The target was alpha-elapitoxin-Ast2a from Hydrophis stokesii.

Target sequence: LSCYLGYKHSQTCPPGENVCFVKTWCDGFCNTRGERIIMGCAATCPTAKSGVHIACCSTDNCNIYAKWGS

Starting binder sequence: SRPMIYELFEEAIKLLKKAGYTEAAEKIRELVEQLDEKAVKELLKEIKKQKDKKLKVIYYNIVEGVLNLIQGNEEEAMIDLHNGLIYIEAALQ

Modelled complex:
């Protein structure tokens, strides 16, 4: 499994990490710089805390982020 | 790593020009060449006043990446640049 770690930057996940994720949240600067975005590999889909969005998928490089696009 | 950070800046400059934000792209090249912390901080204040919301988000992330590079915060600079590039690509769609 390969996942994005950032903009078009992908790597093969470590053994045991079979899920890709995108984690987004507002750190108080969203009106200026948008949500913070972290992408990566995980063993299981991380649990979202209040105010954090997590989207998970399990195919190569599936963890994309597309806001403002059509 | 510092070499990867500079590659991300070059990509950001390229995509900003493609998106029609040539003045911003040229300013970023100047900031990366000079690494003047005072100039970068002043620019961040000016970017907050930007009326083009997409440009504001993109530009702030990338210039904040320059600030983090100057301050030696390479991991934070990488995050800033990846976020800025993600937003540029979304704007180009």
């Amino acid at each position: 499994l390969s996942c994005y770690l950032g903009y078009k930057h992908s790597q093969t996940c470590p053994p045991g990490e079979n899920v890709c994720f995108v984690k987004t949240w507002c750190d108080g600067f969203c009106n200026t710089r948008g949500e913070r975005i972290i992408m990566g590999c995980a063993a299981t889909c991380p649990t979202a805390k209040s105010g954090v969005h997590i989207a998970c998928c399990s195919t190569d490089n599936c963890n994309i982020y597309a806001k403002w696009g059509s | 790593s510092r070499p990867m950070i500079y590659e991300l800046f070059e990509e950001a400059i390229k995509l900003l020009k493609k998106a029609g934000y040539t003045e911003a792209a040229e300013k970023i090249r100047e900031l990366v060449e000079q690494l003047d912390e005072k100039a970068v901080k002043e620019l961040l204040k000016e970017i907050k006043k930007q009326k083009d919301k997409k440009l504001k988000v993109i530009y702030y992330n990338i210039v904040e990446g320059v600030l983090n590079l100057i301050q030696g915060n390479e991991e934070e600079a990488m995050i800033d640049l990846h976020n800025g590039l993600i937003y540029i690509e979304a704007a180009l769609q």

All structures and outcomes described here were computed predictions, and none was measured in an experiment.

## Step 1: Positions 56, 64, 80 and 83

The binder's substitutions were Lys56 to Tyr, Glu64 to Lys, Asp80 to Trp and Asn83 to Phe. Glu64 and Asp80 had formed salt bridges with target Arg33 and Arg36, while Lys56 and Asn83 had hydrogen-bonded to the target backbone at Asn31 and Ile37.

The variant was predicted to bind far more weakly than the starting design, which was retained. No reliable pose emerged, but removing the acids opposite the target's arginines was a plausible cause.

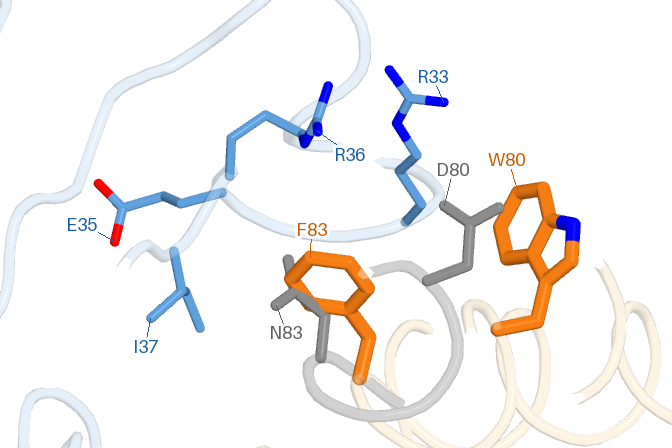
Binder Asn83 to Phe and Asp80 to Trp, with old side chains gray, new ones orange, and target Arg33, Glu35, Arg36 and Ile37 blue. Here and below, any dashes link polar atoms that lie close in one sampled model; some don't hold up in repeat predictions, and the text doesn't count them.

## Step 2: Positions 56, 60, 64 and 82

Binder Lys56, Tyr60 and Glu64, which lay along target Asn31 to Arg33, each became Gln. His82 to Phe replaced a hydrogen-bond partner of the target's Tyr7 backbone.

This design was expected to be a weaker binder and was dropped. Phe82 touched more of the target, including Leu5 and His9, but made no hydrogen bond, and Gln64 hardly reached target Arg33. The added surface apparently could not make up for the lost polar interactions.

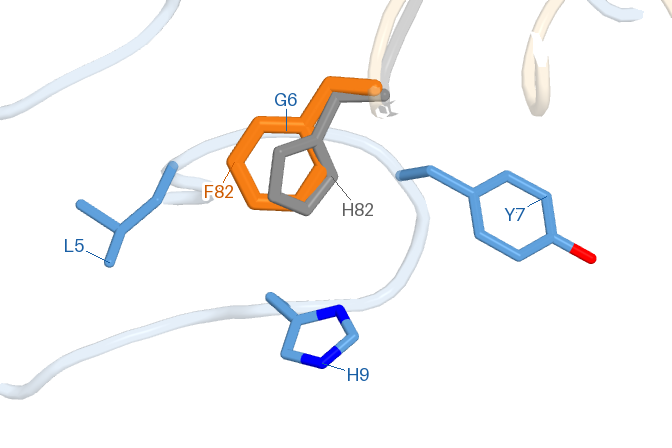
Binder His82 to Phe beside target Leu5, Gly6, Tyr7 and His9.

## Step 3: Positions 12, 56, 90 and 91

This step combined Ala12 to Gly, Lys56 to Arg, Ala90 to Leu and Ala91 to Leu. Ala12 had no stable partner, Lys56 met target Asn31 and Thr32, Ala90 grazed the target loop around Trp68, and Ala91 touched that tryptophan.

Predicted to bind more tightly, the variant became the best design so far. Leu90 settled against target Tyr65, Ala66 and Trp68, Arg56 kept the lysine's contacts, and Gly12 and Leu91 made no lasting ones. Fuller hydrophobic coverage by Leu90 was the likeliest reason, though it was not tested alone.

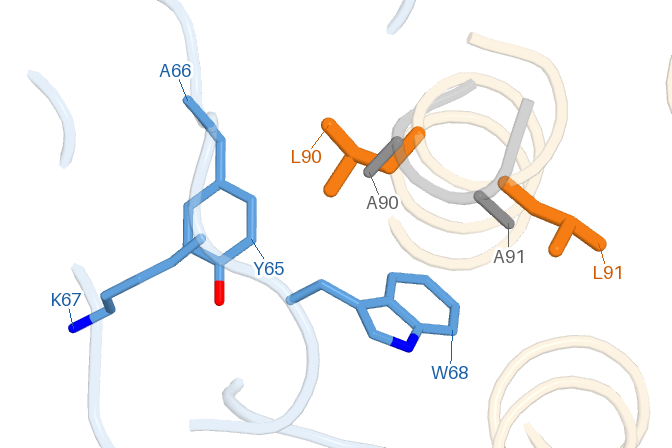
Binder Ala90 to Leu and Ala91 to Leu near target Tyr65, Ala66, Lys67 and Trp68.

## Step 4: Positions 57, 64 and 89

Val57 to Glu, Glu64 to Gln and Glu89 to Trp came next. Val57 had rested on target Arg33 and Gly34, Glu64 had paired with that arginine, and Glu89 had touched target Tyr7.

The result was predicted to bind more weakly and was set aside. Glu57 made a backbone hydrogen bond with target Thr32, and Trp89 reached target Ile64. However, the binder's neutral Gln64 again gave up the salt bridge, which probably outweighed these gains.

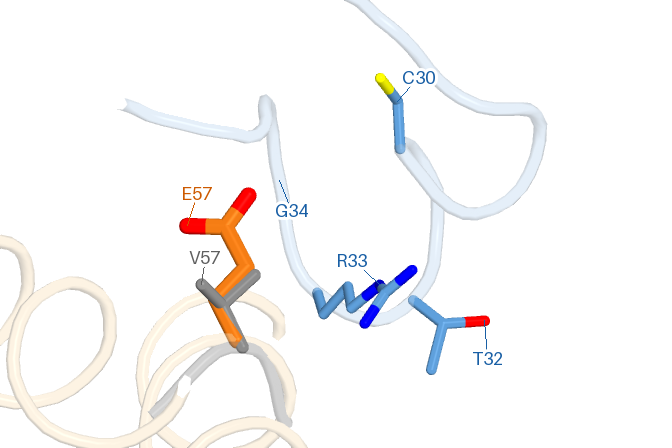
Binder Val57 to Glu with target Thr32, Arg33 and Gly34.

## Step 5: Positions 48, 57 and 87

The substitutions were Lys48 to Ala, Val57 to Ile and Tyr87 to Lys. Lys48 had skimmed target Thr32, and Val57 had met target Arg33 and Gly34. Tyr87 had nestled among target Gly34, Ile37, Tyr65 and Trp68, hydrogen-bonding to the Glu35 backbone.

Predicted binding was about the same, so nothing was carried forward. Ile57 extended to target Trp68, and Lys87 hydrogen-bonded with target Arg33, Glu35 and Trp68. These gains may have balanced the loss of the aromatic ring's packing.

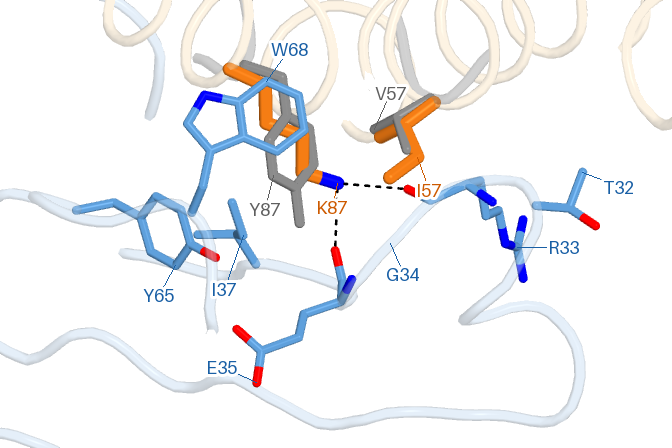
Binder Tyr87 to Lys and Val57 to Ile among target Arg33, Glu35, Ile37, Tyr65 and Trp68.

## Step 6: Positions 57, 59 and 82

Val57 to Ile, beside target Arg33 and Gly34, was joined by Tyr59 to Ala and His82 to Asp. Tyr59 had no regular target contact, whereas His82 touched target Gly6 and bonded to the Tyr7 backbone.

The variant was expected to bind about as tightly as the best design so far and was not adopted. Ile57 again reached target Trp68, while Asp82 lost the hydrogen bond, so the effects may have cancelled.

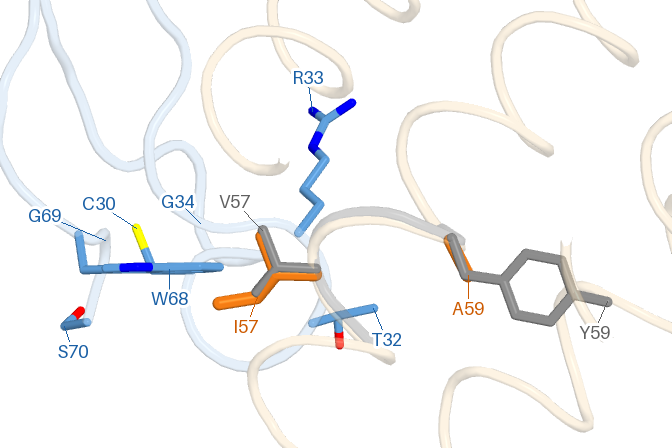
Binder Val57 to Ile and Tyr59 to Ala with target Thr32, Arg33, Gly34 and Trp68.

## Step 7: Positions 64, 76, 82 and 90

The binder received Glu64 to Asn, Glu76 to Met, His82 to Ser and Leu90 to Phe. On the target, the old residues had respectively paired with Arg33, brushed Arg36, bonded to Tyr7, and covered Tyr65, Ala66 and Trp68.

This combination was expected to be a weaker binder and was discarded. Ser82 preserved the hydrogen bond and Met76 stayed peripheral. The likelier costs were the missing salt bridge at Asn64 and the fit of the rigid Phe90, which held only target Tyr65.

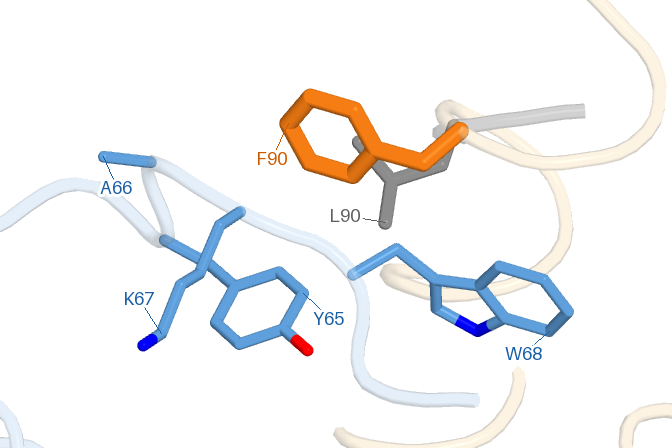
Binder Leu90 to Phe beside target Tyr65, Ala66, Lys67 and Trp68.

## Step 8: Positions 60, 82 and 87

Tyr60 to Asp, His82 to Ser and Tyr87 to His were made together. Tyr60 had leaned on target Thr32 and Arg33, His82 had bonded to target Tyr7, and Tyr87 had sat among target Gly34, Ile37, Tyr65 and Trp68.

The design was predicted to bind far more weakly and was not kept. Asp60 and Ser82 retained their partners, but His87 touched only target Trp68 and lost the bond to the Glu35 backbone. Its smaller ring probably filled the site poorly, although Asp60 could also have contributed.

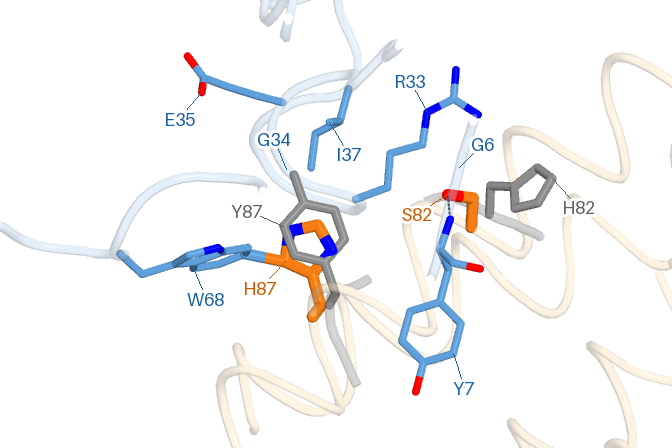
Binder Tyr87 to His and His82 to Ser with target Gly6, Tyr7, Glu35, Ile37 and Trp68.

## Step 9: Positions 3, 48, 57 and 87

Pro3 to Ala, at a position with no persistent target contact, accompanied Lys48 to Ala, Val57 to Ile and Tyr87 to Lys. As in step 5, the latter positions faced the target between Thr32 and Ile37, with Tyr87 also meeting target Tyr65 and Trp68.

Expected binding was essentially unchanged, and the best design so far stood. Ile57 reached target Trp68, and Lys87 bonded to the target backbone at Arg33 and Glu35. The repeated outcome suggested that Ala3 mattered little.

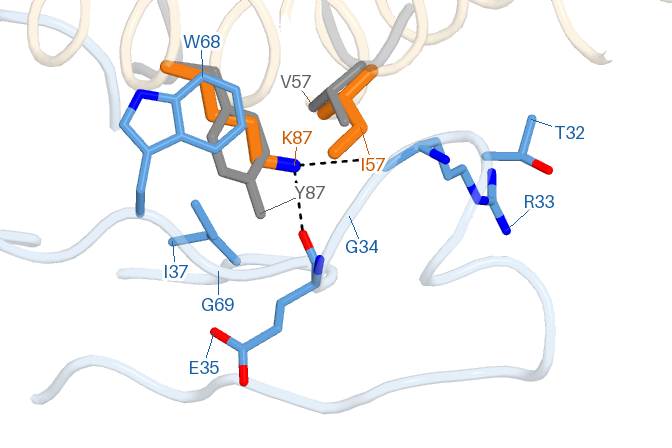
Binder Tyr87 to Lys and Val57 to Ile near target Arg33, Gly34, Glu35 and Trp68.

## Step 10: Positions 4, 64, 87 and 90

This step introduced Met4 to His, Glu64 to Trp, Tyr87 to Ile and Leu90 to Trp. Met4 had touched target His9, Glu64 had paired with target Arg33, and both Tyr87 and Leu90 had contacted target Tyr65 and Trp68.

Expected to be a much weaker binder, the variant was dropped. His4 and Trp64 largely disengaged, Ile87 kept only target Ile37, and Trp90 lay against target Tyr65 and Lys67. Losing coverage of target Trp68 along with the Glu64 salt bridge probably explained the decline, even though binder Asp80 now paired with target Arg33.

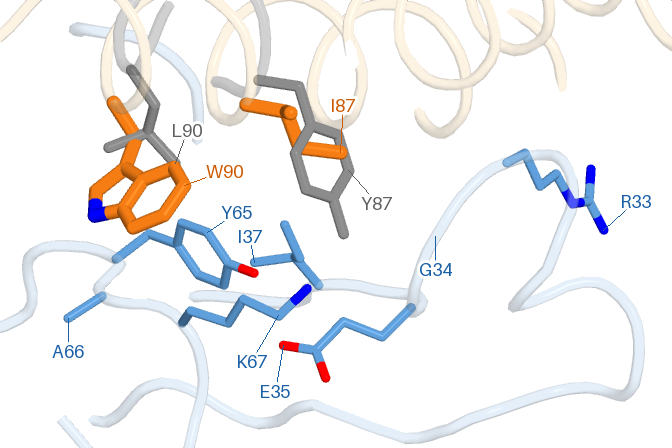
Binder Tyr87 to Ile and Leu90 to Trp with target Ile37, Tyr65, Ala66 and Lys67.

## Step 11: Positions 57, 82 and 87

Val57 to Ile and Tyr87 to Lys returned, now with His82 to Asn. Val57 had touched target Arg33 and Gly34, Tyr87 the target site around Ile37 and Trp68, and His82 target Gly6 and Tyr7.

The variant was predicted to bind more tightly and became the best design so far. Ile57 and Lys87 repeated their step 5 contacts, and binder Glu89 again formed a salt bridge with target Lys8, as it had in steps 5 and 9. Only Asn82 and the retained Lys48 distinguished this design from step 5. Since Asn82 made the same contacts as histidine, the contacts did not clearly explain the gain.

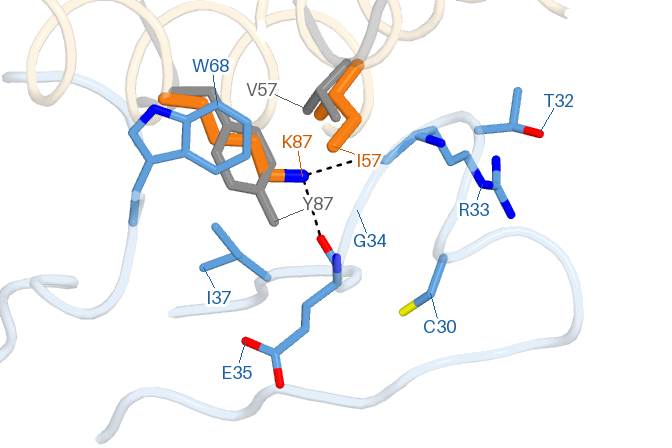
Binder Tyr87 to Lys and Val57 to Ile beside target Arg33, Glu35, Ile37 and Trp68.

## Step 12: Positions 54 and 87

Lys54 to Glu was paired with Lys87 to Tyr. Both lysines had touched target Trp68, and Lys87 had also bonded to the target backbone at Arg33 and Glu35.

This design was expected to be a slightly stronger binder, and both substitutions were carried forward. Glu54 stayed against target Trp68. Tyr87 contacted target Gly34, Ile37, Tyr65, Trp68 and Gly69, hydrogen-bonding to Tyr65 and the Glu35 backbone. The ring's broader fit may have helped, as may the added negative charge near a basic target surface.

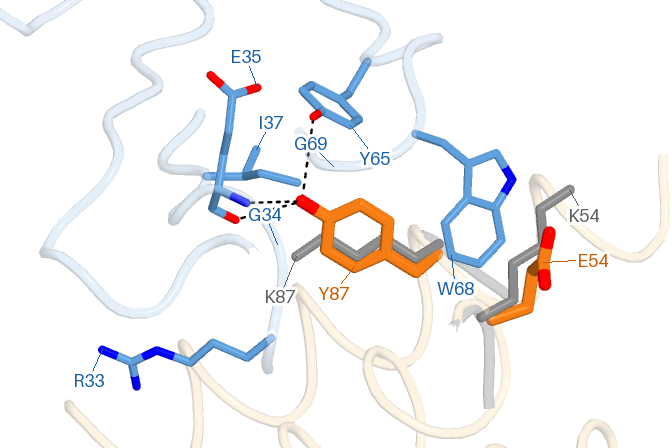
Binder Lys87 to Tyr and Lys54 to Glu with target Glu35, Ile37, Tyr65 and Trp68.

## Step 13: Positions 48, 79 and 91

The substitutions were Lys48 to Glu, Ile79 to Tyr and Leu91 to Tyr. Lys48 had grazed target Thr32, Ile79 had rested on target Ile38, and Leu91 by now touched target Trp68.

The variant was predicted to bind much more weakly and was rejected. Glu48 and Tyr79 kept the same neighbours, but Tyr91 met target Lys67 instead, and binder Glu54 and Ile57 also lost target Trp68. The bulky rings may have shifted the interface away from that tryptophan.

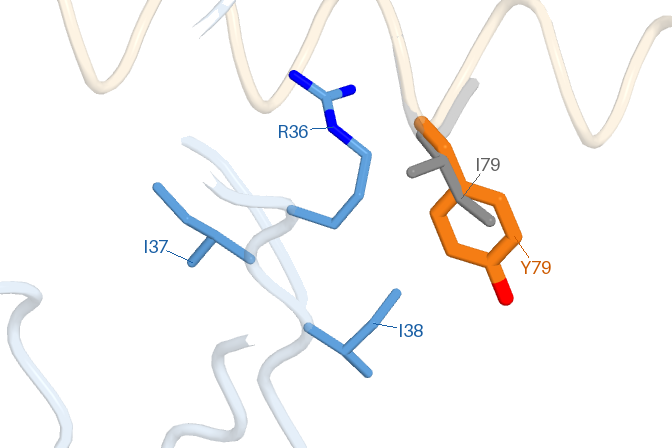
Binder Ile79 to Tyr near target Arg36, Ile37 and Ile38.

## Step 14: Positions 3, 56, 57 and 91

Pro3 to Glu, Arg56 to Gln, Ile57 to Pro and Leu91 to Glu followed. Pro3 had no steady partner, Arg56 had bonded to the target's Asn31 backbone, and Ile57 and Leu91 had both touched target Trp68.

The result was expected to be a far weaker binder and was left behind. Gln56 lost the hydrogen bond, Pro57 kept only target Arg33, and neither new glutamate engaged the target. Proline, which lacks a backbone NH, may also have distorted the binder's fourth helix.

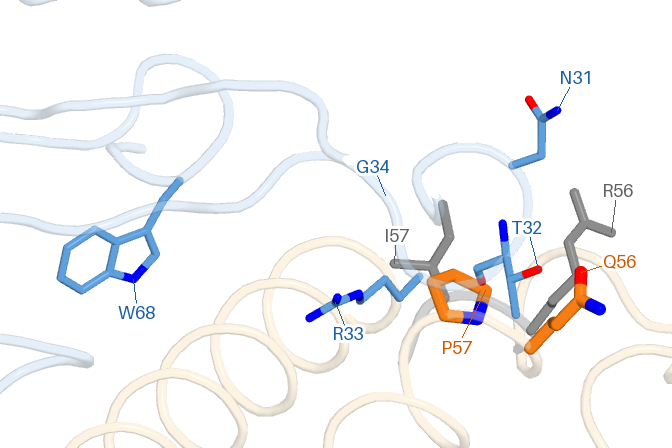
Binder Ile57 to Pro and Arg56 to Gln with target Asn31, Thr32, Arg33 and Trp68.

## Step 15: Positions 48, 54, 83 and 89

This step made Lys48 to Ala, Glu54 to Lys, Asn83 to Ala and Glu89 to Asp. On the target, the old residues had respectively skimmed Thr32, touched Trp68, bonded to the Ile37 backbone and paired with Lys8.

Predicted to bind more weakly, the design was not retained. Ala48 and Lys54 kept similar contacts, but Ala83 lost the hydrogen bond and Asp89 the salt bridge. Alanine has no polar side chain, and aspartate was probably too short to reach.

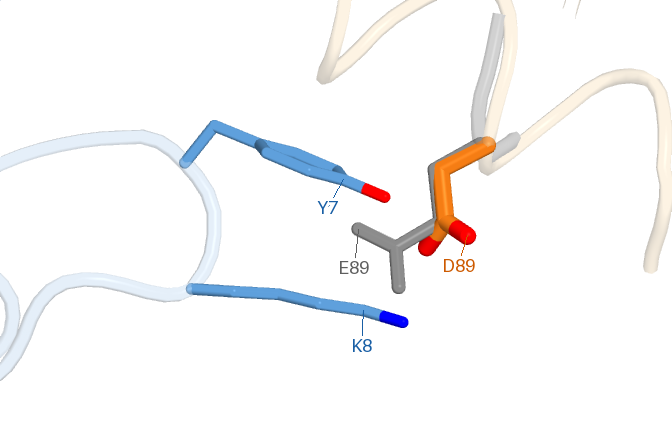
Binder Glu89 to Asp beside target Tyr7 and Lys8.

## Step 16: Positions 48 and 87

Lys48 to Ala was combined with Tyr87 to Lys. Lys48 had only brushed target Thr32, whereas Tyr87 had filled the site lined by target Ile37, Tyr65 and Trp68.

The variant was predicted to bind more weakly, leaving the best design so far in place. Lys87 touched target Ile37 and bonded to the Arg33 and Glu35 backbone, but binder positions 54, 57, 58 and 87 all lost target Trp68. Lysine had been tolerated earlier while that contact survived, so its value seemed to depend on the surrounding sequence, perhaps on binder position 54.

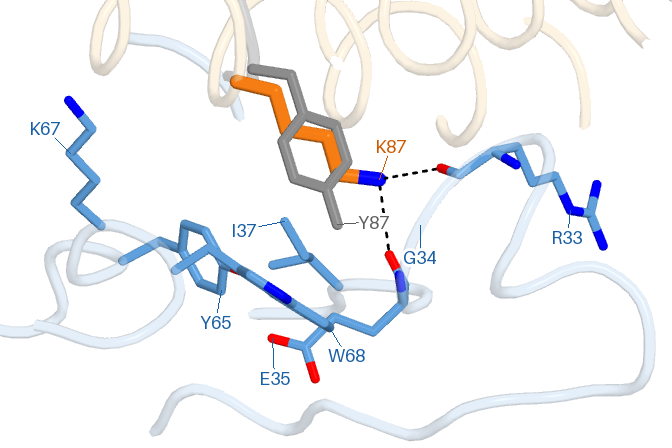
Binder Tyr87 to Lys among target Arg33, Glu35, Ile37, Tyr65 and Trp68.

## What the predictions favored

The best design overall came from step 12 and was predicted to bind far more tightly than the start, with a confidently modelled interface. It carried Ala12 to Gly, Lys54 to Glu, Lys56 to Arg, Val57 to Ile, His82 to Asn, Ala90 to Leu and Ala91 to Leu.

Final binder sequence: SRPMIYELFEEGIKLLKKAGYTEAAEKIRELVEQLDEKAVKELLKEIKKQKDKELRIIYYNIVEGVLNLIQGNEEEAMIDLNNGLIYIELLLQ

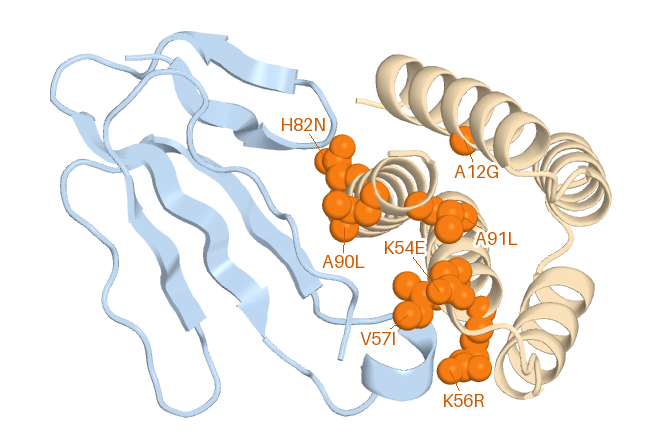
The final complex, with the target pale blue, the binder pale orange and side chains that differ from the start as orange spheres.

The binder's fourth and fifth helices carried most of the interface. Because substitutions came in groups, the preferences at single positions remained inferences. The predictions favored acids at binder positions 64 and 80, opposite target Arg33 and Arg36, and every variant lacking Glu64 was expected to be a weaker binder. They also favored hydrophobic coverage around target Tyr65 and Trp68, supplied by binder Ile57, Ile58, Ile86, Leu90 and Leu91. Tyr87 combined packing with hydrogen bonds there, and lysine could replace it only in some backgrounds.

Along the target's exposed backbone, the favored binder side chains were hydrogen-bonding ones: Arg56, Asn61, Asn82 and Asn83. Binder Glu11, Leu85 and Glu89 surrounded target Tyr7, with Glu89 long enough to reach target Lys8.

The predictions disfavored designs that removed the acids facing the arginines, replaced binder Asn83, put proline at position 57, placed histidine or isoleucine at 87, or added aromatic bulk at 79, 90 or 91. New contacts elsewhere did not rescue designs that gave up the Glu64 salt bridge or much of their hold on target Trp68.